# Editing a minibinder against a YozE SAM-like domain-containing protein

The target is a YozE SAM-like domain-containing protein from Eubacteriales.

Target sequence: MIQKWAQQAPPEYADNGEKHPYTSLTLSSGLGRAVYASYSDEDLLAVLHNAASRLGRAPTQDEVFSLYRIYLKARFGTWPGALRAAGMRRLPTPDLNMPDWTQMLAEEPEICGALEDVTRRRCRLGYPPRKRDVPQAKILCERFRSWENVIAAAEYFEKWQEARKDN

Starting binder: SREEEKKKKMAELDEFYLKRKSKFEKIAKKALALSEAALKSEGATEEEAAHVMSRIRNHQAEYAAELFKFYEEQKEEIREEFA

The predicted pose of the binder on its target:
Amino acid sequence: MIQKWAQQAPPEYADNGEKHPYTSLTLSSGLGRAVYASYSDEDLLAVLHNAASRLGRAPTQDEVFSLYRIYLKARFGTWPGALRAAGMRRLPTPDLNMPDWTQMLAEEPEICGALEDVTRRRCRLGYPPRKRDVPQAKILCERFRSWENVIAAAEYFEKWQEARKDN
Amino acid sequence: SREEEKKKKMAELDEFYLKRKSKFEKIAKKALALSEAALKSEGATEEEAAHVMSRIRNHQAEYAAELFKFYEEQKEEIREEFA
Repeated sequence: MIQKWAQQAPPEYADNGEKHPYTSLTLSSGLGRAVYASYSDEDLLAVLHNAASRLGRAPTQDEVFSLYRIYLKARFGTWPGALRAAGMRRLPTPDLNMPDWTQMLAEEPEICGALEDVTRRRCRLGYPPRKRDVPQAKILCERFRSWENVIAAAEYFEKWQEARKDN
Repeated sequence: SREEEKKKKMAELDEFYLKRKSKFEKIAKKALALSEAALKSEGATEEEAAHVMSRIRNHQAEYAAELFKFYEEQKEEIREEFA
């Protein structure tokens, strides 16, 4: 009986995004939820790692493709939560973007050298150096607005340099 | 006759399956076209779009496989009923 089969068969295939193409991929639709479920935690974290490799720093929300931003926030709760899950240091100031490192090497080589010194000191110590122990701390803080930002910048510069070696 | 009843039930099942399959194929084809356009419109790279589209196709293939499995199971149930 057709009624019996209708009750026992897989539900009729439906795609609520048929009327709104982008919503077919968000979590408001069955298709979007299925696509989301197909991404492992590692798949989603790779999005952040790949973006960070290209940028030389942790991406902001607006620097990640909007669909992946939705999925990352759904999986890890918040954008800072997603960054923590990826092992990335969150920037404390949303209005401070890390520089284009190629341009910075050309135009501000002394700042880049100072960041490398911070990284060398961190590696020797096993923890971030204190501001008082870094000779160039004043100029770095002026450039990056806080010591916390300087520590983050040094890490992003290091990661950017490492990504270039893998090419 | 029993053989005529079996043929009628098989034909009804075939019609049910083909109707569901045809509806799925129409929706799936449109969803693929709309999804690809949406991904490009929202600024996905070629690699990002290809990756998302691959997962959509896999999801659709899984649904098609589930529907076909149901169809085959119901065919076997009819065969057993009229054995």

Every structure and every effect on binding described here comes from computation, not experiment.

## Helix 2 and the target's tyrosines

The binder's Arg55 forms a salt bridge with the target's Asp43, hydrogen-bonds to the Ser38 backbone and rests against Tyr39. Would R55L likely compromise the binder's hold? Yes, severely, according to the prediction. The mutant cannot be placed on the target with confidence. Leucine can make neither polar interaction, which may explain the damage.

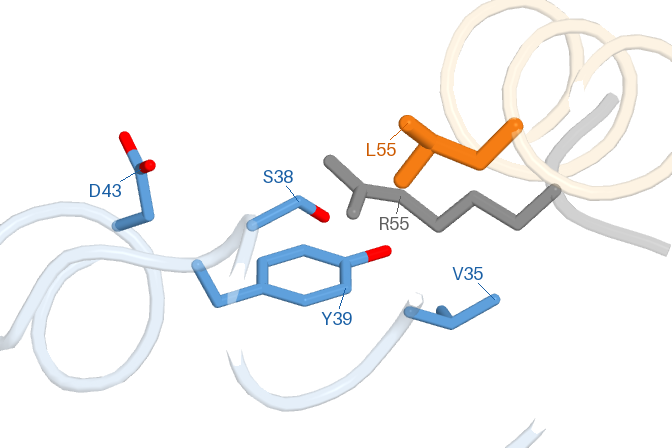
R55L beside the target's Ser38, Tyr39 and Asp43, with the old side chain gray, the new one orange and target residues blue. These views use one predicted model apiece and draw its polar contacts as dashes; a bond that most other predictions lack is treated as absent in the text.

The binder's Tyr63 lies against the target's Tyr13 and hydrogen-bonds to the backbone of Pro11 and Tyr13. Is predicted binding lost with Y63A? No, it is preserved. Alanine makes no lasting contact, but the binder's Gln60 now touches and hydrogen-bonds to Tyr13, perhaps compensating.

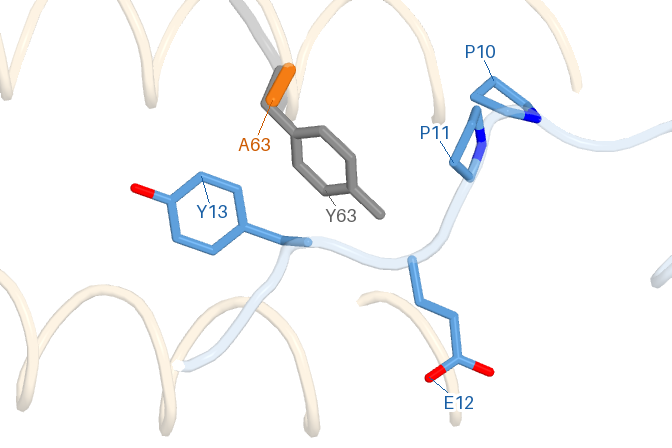
Y63A near the target's Pro11, Glu12 and Tyr13.

The binder's Glu48 sits against the target's Phe65 and Tyr68. Which way does predicted affinity move with E48K? Downward. Lysine keeps Phe65 but loses Tyr68, so the lost packing or the reversed charge may be responsible.

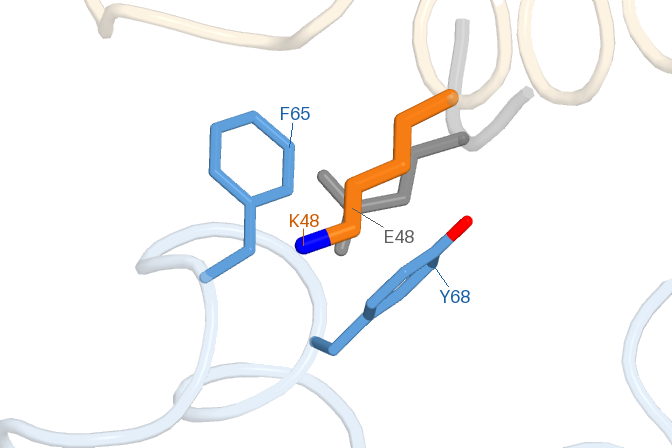
E48K with the target's Phe65 and Tyr68.

The binder's His51 only grazes the target's Tyr39 and Tyr68. Would ordering H51D give a better binder? Yes, a better one is predicted. Aspartate hydrogen-bonds to both tyrosines, probably because its short carboxylate is well placed to accept from their hydroxyls. H51D is carried forward in the running best.

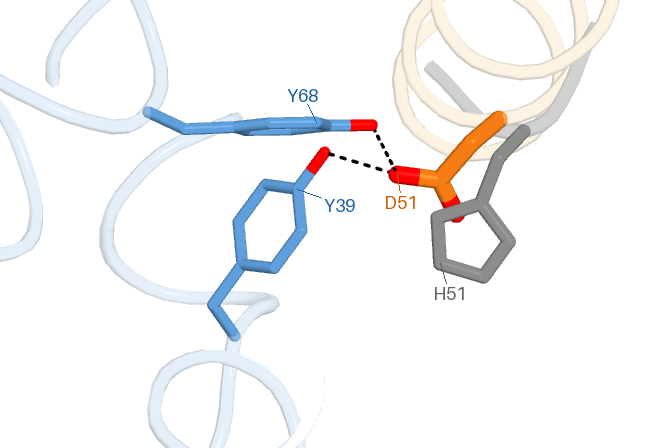
H51D with the target's Tyr39 and Tyr68.

With Asp51 in place, the binder's Arg55 still engages the target's Ser38, Tyr39 and Asp43. Might R55V be expected to bind more poorly than the running best? Yes, far more poorly. Valine touches the target's Val35 and Tyr39 but offers nothing to Ser38 or Asp43. As with leucine, a hydrocarbon seems a poor replacement for arginine's polar tip.

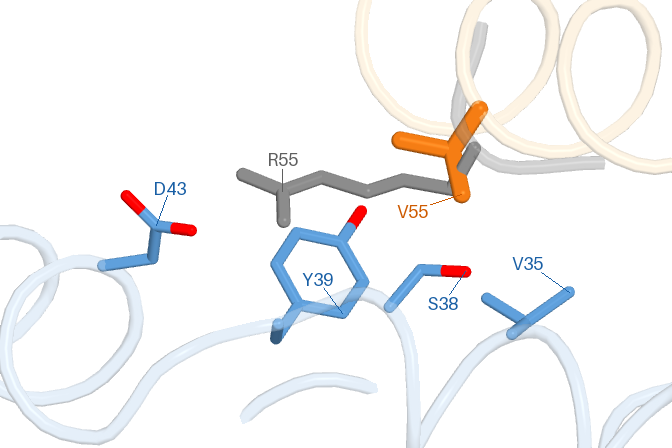
R55V among the target's Val35, Ser38, Tyr39 and Asp43.

Would Y63F, which removes the hydroxyl from the binder tyrosine bonded to the target's Pro11 and Tyr13 backbone, likely weaken the hold? Unlikely; it probably stays the same. Phenylalanine lies along the target's Pro11, Glu12 and Tyr13, and the binder's Gln60 again bonds to Tyr13. The original hydrogen bonds look dispensable.

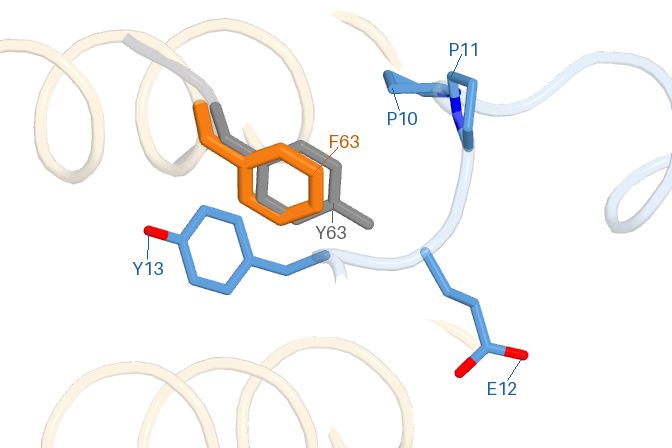
Y63F beside the target's Pro11, Glu12 and Tyr13.

## Helix 1 and the connecting loop

The binder's Leu13 rests on the target's Trp5. Is binding lost in the model with L13E? No, it holds about level. Glutamate finds no stable partner, and the binder's Glu12 and Phe16 also leave Trp5. Gains elsewhere, including a salt bridge from the binder's Lys30 to the target's Glu18, may offset this.

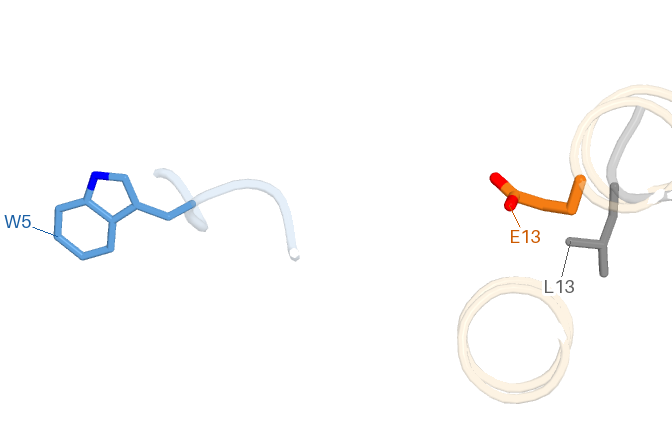
L13E near the target's Trp5.

The binder's Ala28 just brushes the target's Tyr13. In which direction does A28L move the computed affinity? It falls. Leucine gains no consistent contact, while the binder's Glu12 and Leu13 lose the target's Trp5. The added bulk may shift how helix 1 sits.

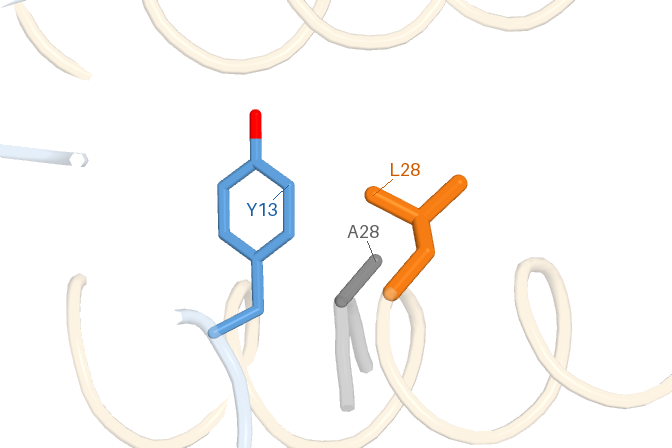
A28L near the target's Tyr13.

Ala44, in the loop between the binder's helices, touches the target's Phe65. Would A44H be a better binder to order? No, it is predicted to be worse. Histidine still meets Phe65, but the binder's Glu42 loses that ring and its Val52 loses the target's Tyr68. The larger side chain may disturb the packing around it.

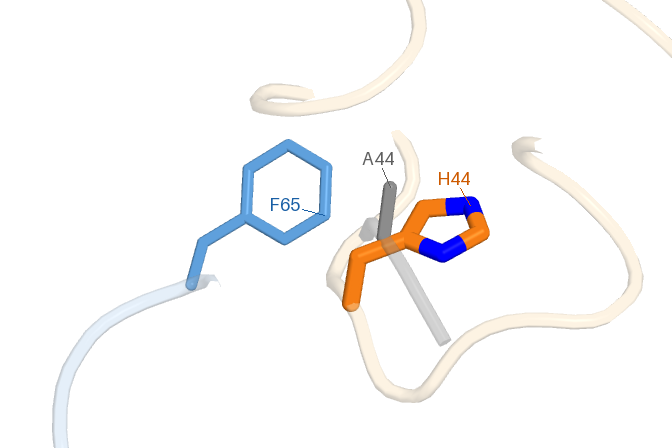
A44H beside the target's Phe65.

The binder's Arg20 lies against the target's Glu12, forms a salt bridge with it and hydrogen-bonds to the Pro10 backbone. Might R20Q bind more poorly? No, similar binding is expected. Glutamine keeps none of these contacts reliably. The binder's Lys23 also pairs with Glu12, which may make this arginine expendable.

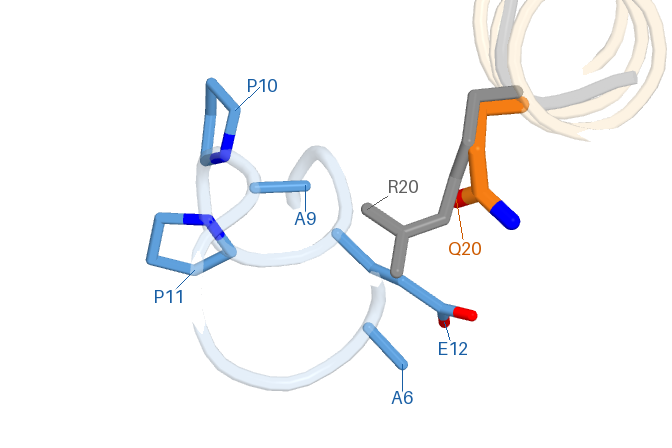
R20Q near the target's Pro10, Pro11 and Glu12.

The binder's Lys9 makes only glancing contact with the target's Met1 and Trp5. Would K9L likely compromise the hold? Unlikely; it is predicted to tighten. Leucine settles against both residues, whose nonpolar side chains plausibly suit it better than a charged lysine. K9L joins H51D in the running best.

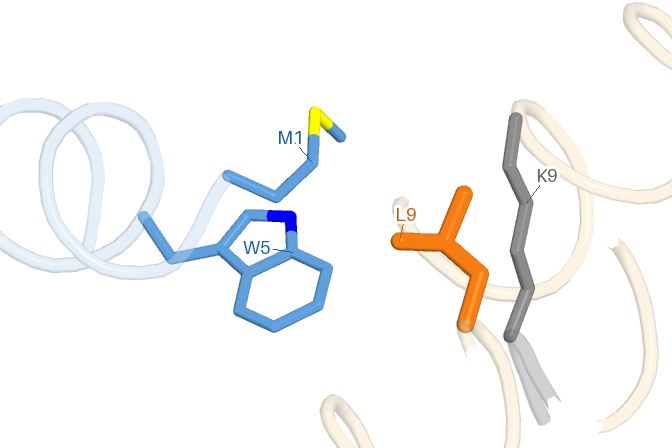
K9L with the target's Met1 and Trp5.

The binder's Ala38 nestles against the target's Pro21 and Tyr22. Does A38F cost binding in the model? No, binding is preserved. Phenylalanine meets the target's Leu25 instead, and the binder's Lys30 loses its salt bridge to the target's Glu18. Contacts seem to be traded without net benefit.

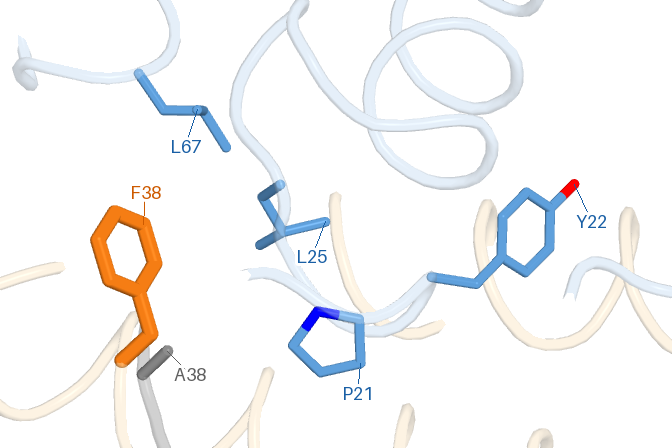
A38F among the target's Pro21, Tyr22, Leu25 and Leu67.

Where does predicted affinity go when A44F puts a benzene ring on the binder alanine that touches the target's Phe65? Down. The ring reaches the target's Phe65, Leu67 and Tyr68, but other binder residues give way: Leu39 loses Phe65, Glu48 loses Tyr68, and Asp51 loses its bond to Tyr39. The new contacts apparently do not repay those displaced.

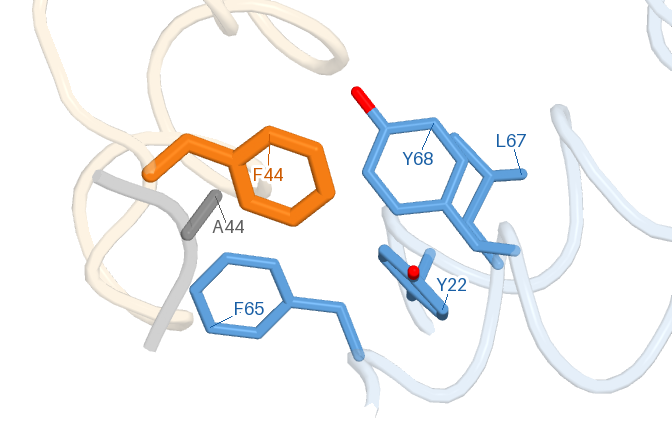
A44F with the target's Phe65, Leu67 and Tyr68.

## Across the two-helix face

The binder's Tyr63 still contacts the target's Tyr13 and bonds to the backbone there and at Pro11. Would ordering Y63I give a better binder? No, the prediction is for an equivalent one. Isoleucine keeps touching Tyr13, and the binder's Gln60 bonds to that residue, as in the alanine and phenylalanine mutants. This recurring substitute may explain the position's tolerance.

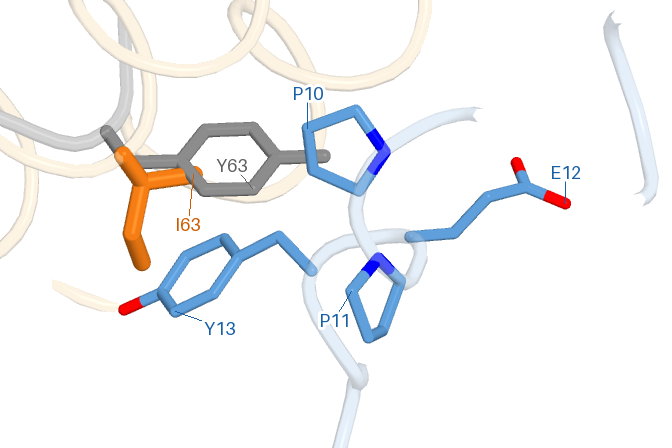
Y63I beside the target's Pro11, Glu12 and Tyr13.

Might A44R, which replaces the binder alanine against the target's Phe65 with a long, charged residue, be expected to bind more poorly? Yes, poorer binding is predicted. Arginine keeps Phe65 but forms no salt bridge, and the binder's Val52 loses the target's Tyr68. Aromatic and charged replacements fare alike here, suggesting that size is the problem.

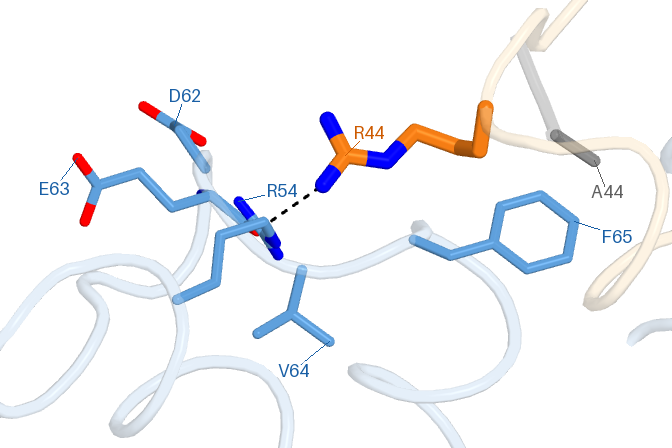
A44R near the target's Asp62, Glu63, Val64 and Phe65.

In the running best, the binder's Ser35 lies at the edge of contact with the target's Leu25 and Leu31. Would S35L likely loosen the hold? Unlikely; it is predicted to stay about the same. Leucine presses against the target's Pro21 and Leu25, while the binder's His59 trades the target's Tyr13 for Leu31. The contacts do not show why the extra packing brings no gain.

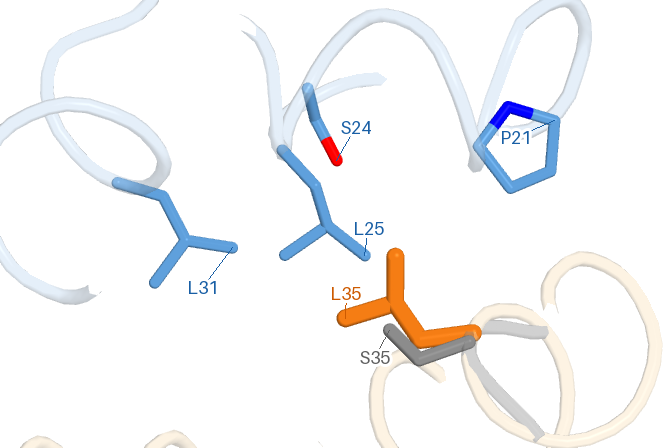
S35L among the target's Pro21, Leu25 and Leu31.

The binder's Arg55 retains its salt bridge to the target's Asp43, its bond to the Ser38 backbone and its contact with Tyr39. Is predicted binding lost with R55Y? Yes, it declines, though less steeply than with leucine or valine. Tyrosine rests on Ser38 and Tyr39 and hydrogen-bonds to Asp43. A neutral hydroxyl seems to replace only part of what the charged tip provides.

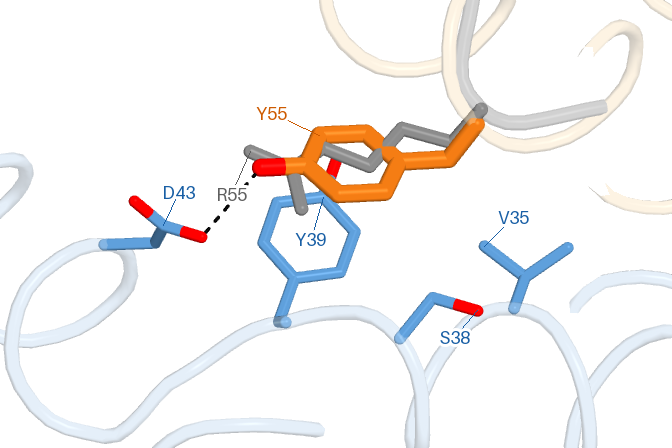
R55Y with the target's Ser38, Tyr39 and Asp43.

The binder's Val52 fits against the target's Leu67 and Tyr68. Which way does modelled affinity move with V52A? Downward. Alanine only skims the target's Tyr39 and Leu67, so removing two methyl groups probably leaves this nonpolar spot underfilled.

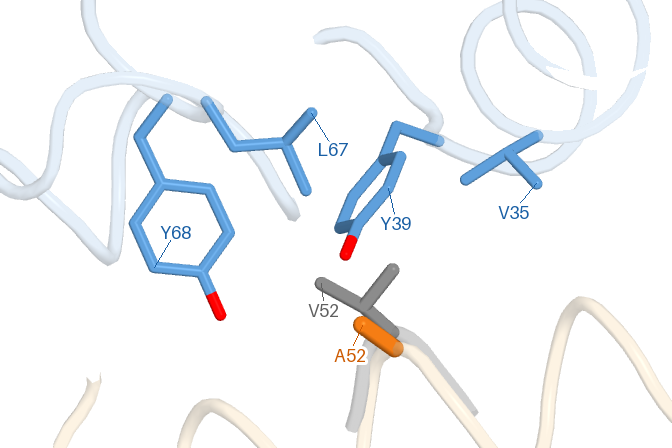
V52A near the target's Tyr39, Leu67 and Tyr68.

## What the target wants from a binder

The best design overall is K9L+H51D. It has a confidently modelled interface and is predicted to bind far better than the starting binder.

Final binder: SREEEKKKLMAELDEFYLKRKSKFEKIAKKALALSEAALKSEGATEEEAADVMSRIRNHQAEYAAELFKFYEEQKEEIREEFA

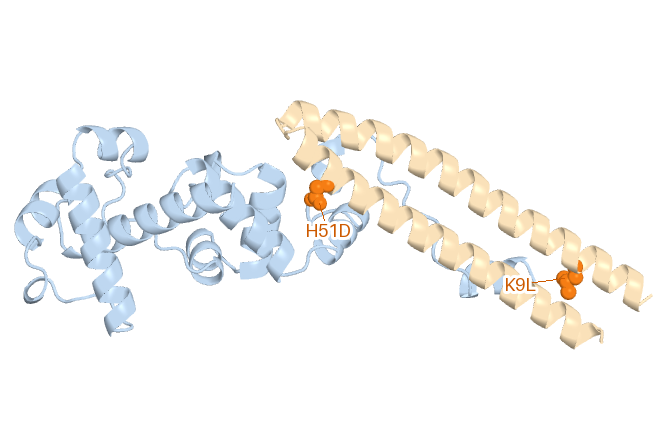
The final complex, with the target pale blue, the binder pale orange and the K9L+H51D side chains as orange spheres.

The predictions favor a polar anchor on the binder's helix 2. Arg55 pairs with the target's Asp43 and Ser38 backbone, while Asp51 accepts hydrogen bonds from the target's Tyr39 and Tyr68. Nearby, they favor Val52 over alanine against the target's Leu67 and Tyr68, Glu48 over lysine, and a small Ala44 beside the target's Phe65. At the other end, they favor nonpolar Leu9 against the target's Met1 and Trp5.

Binder positions 13, 20, 35, 38 and 63 tolerate the individual edits tried, even where hydrogen bonds or a salt bridge disappear. The changes to avoid, on these predictions, are bulk at 28 or 44, a positive charge at 48, a smaller side chain at 52 and, above all, an aliphatic residue in place of Arg55.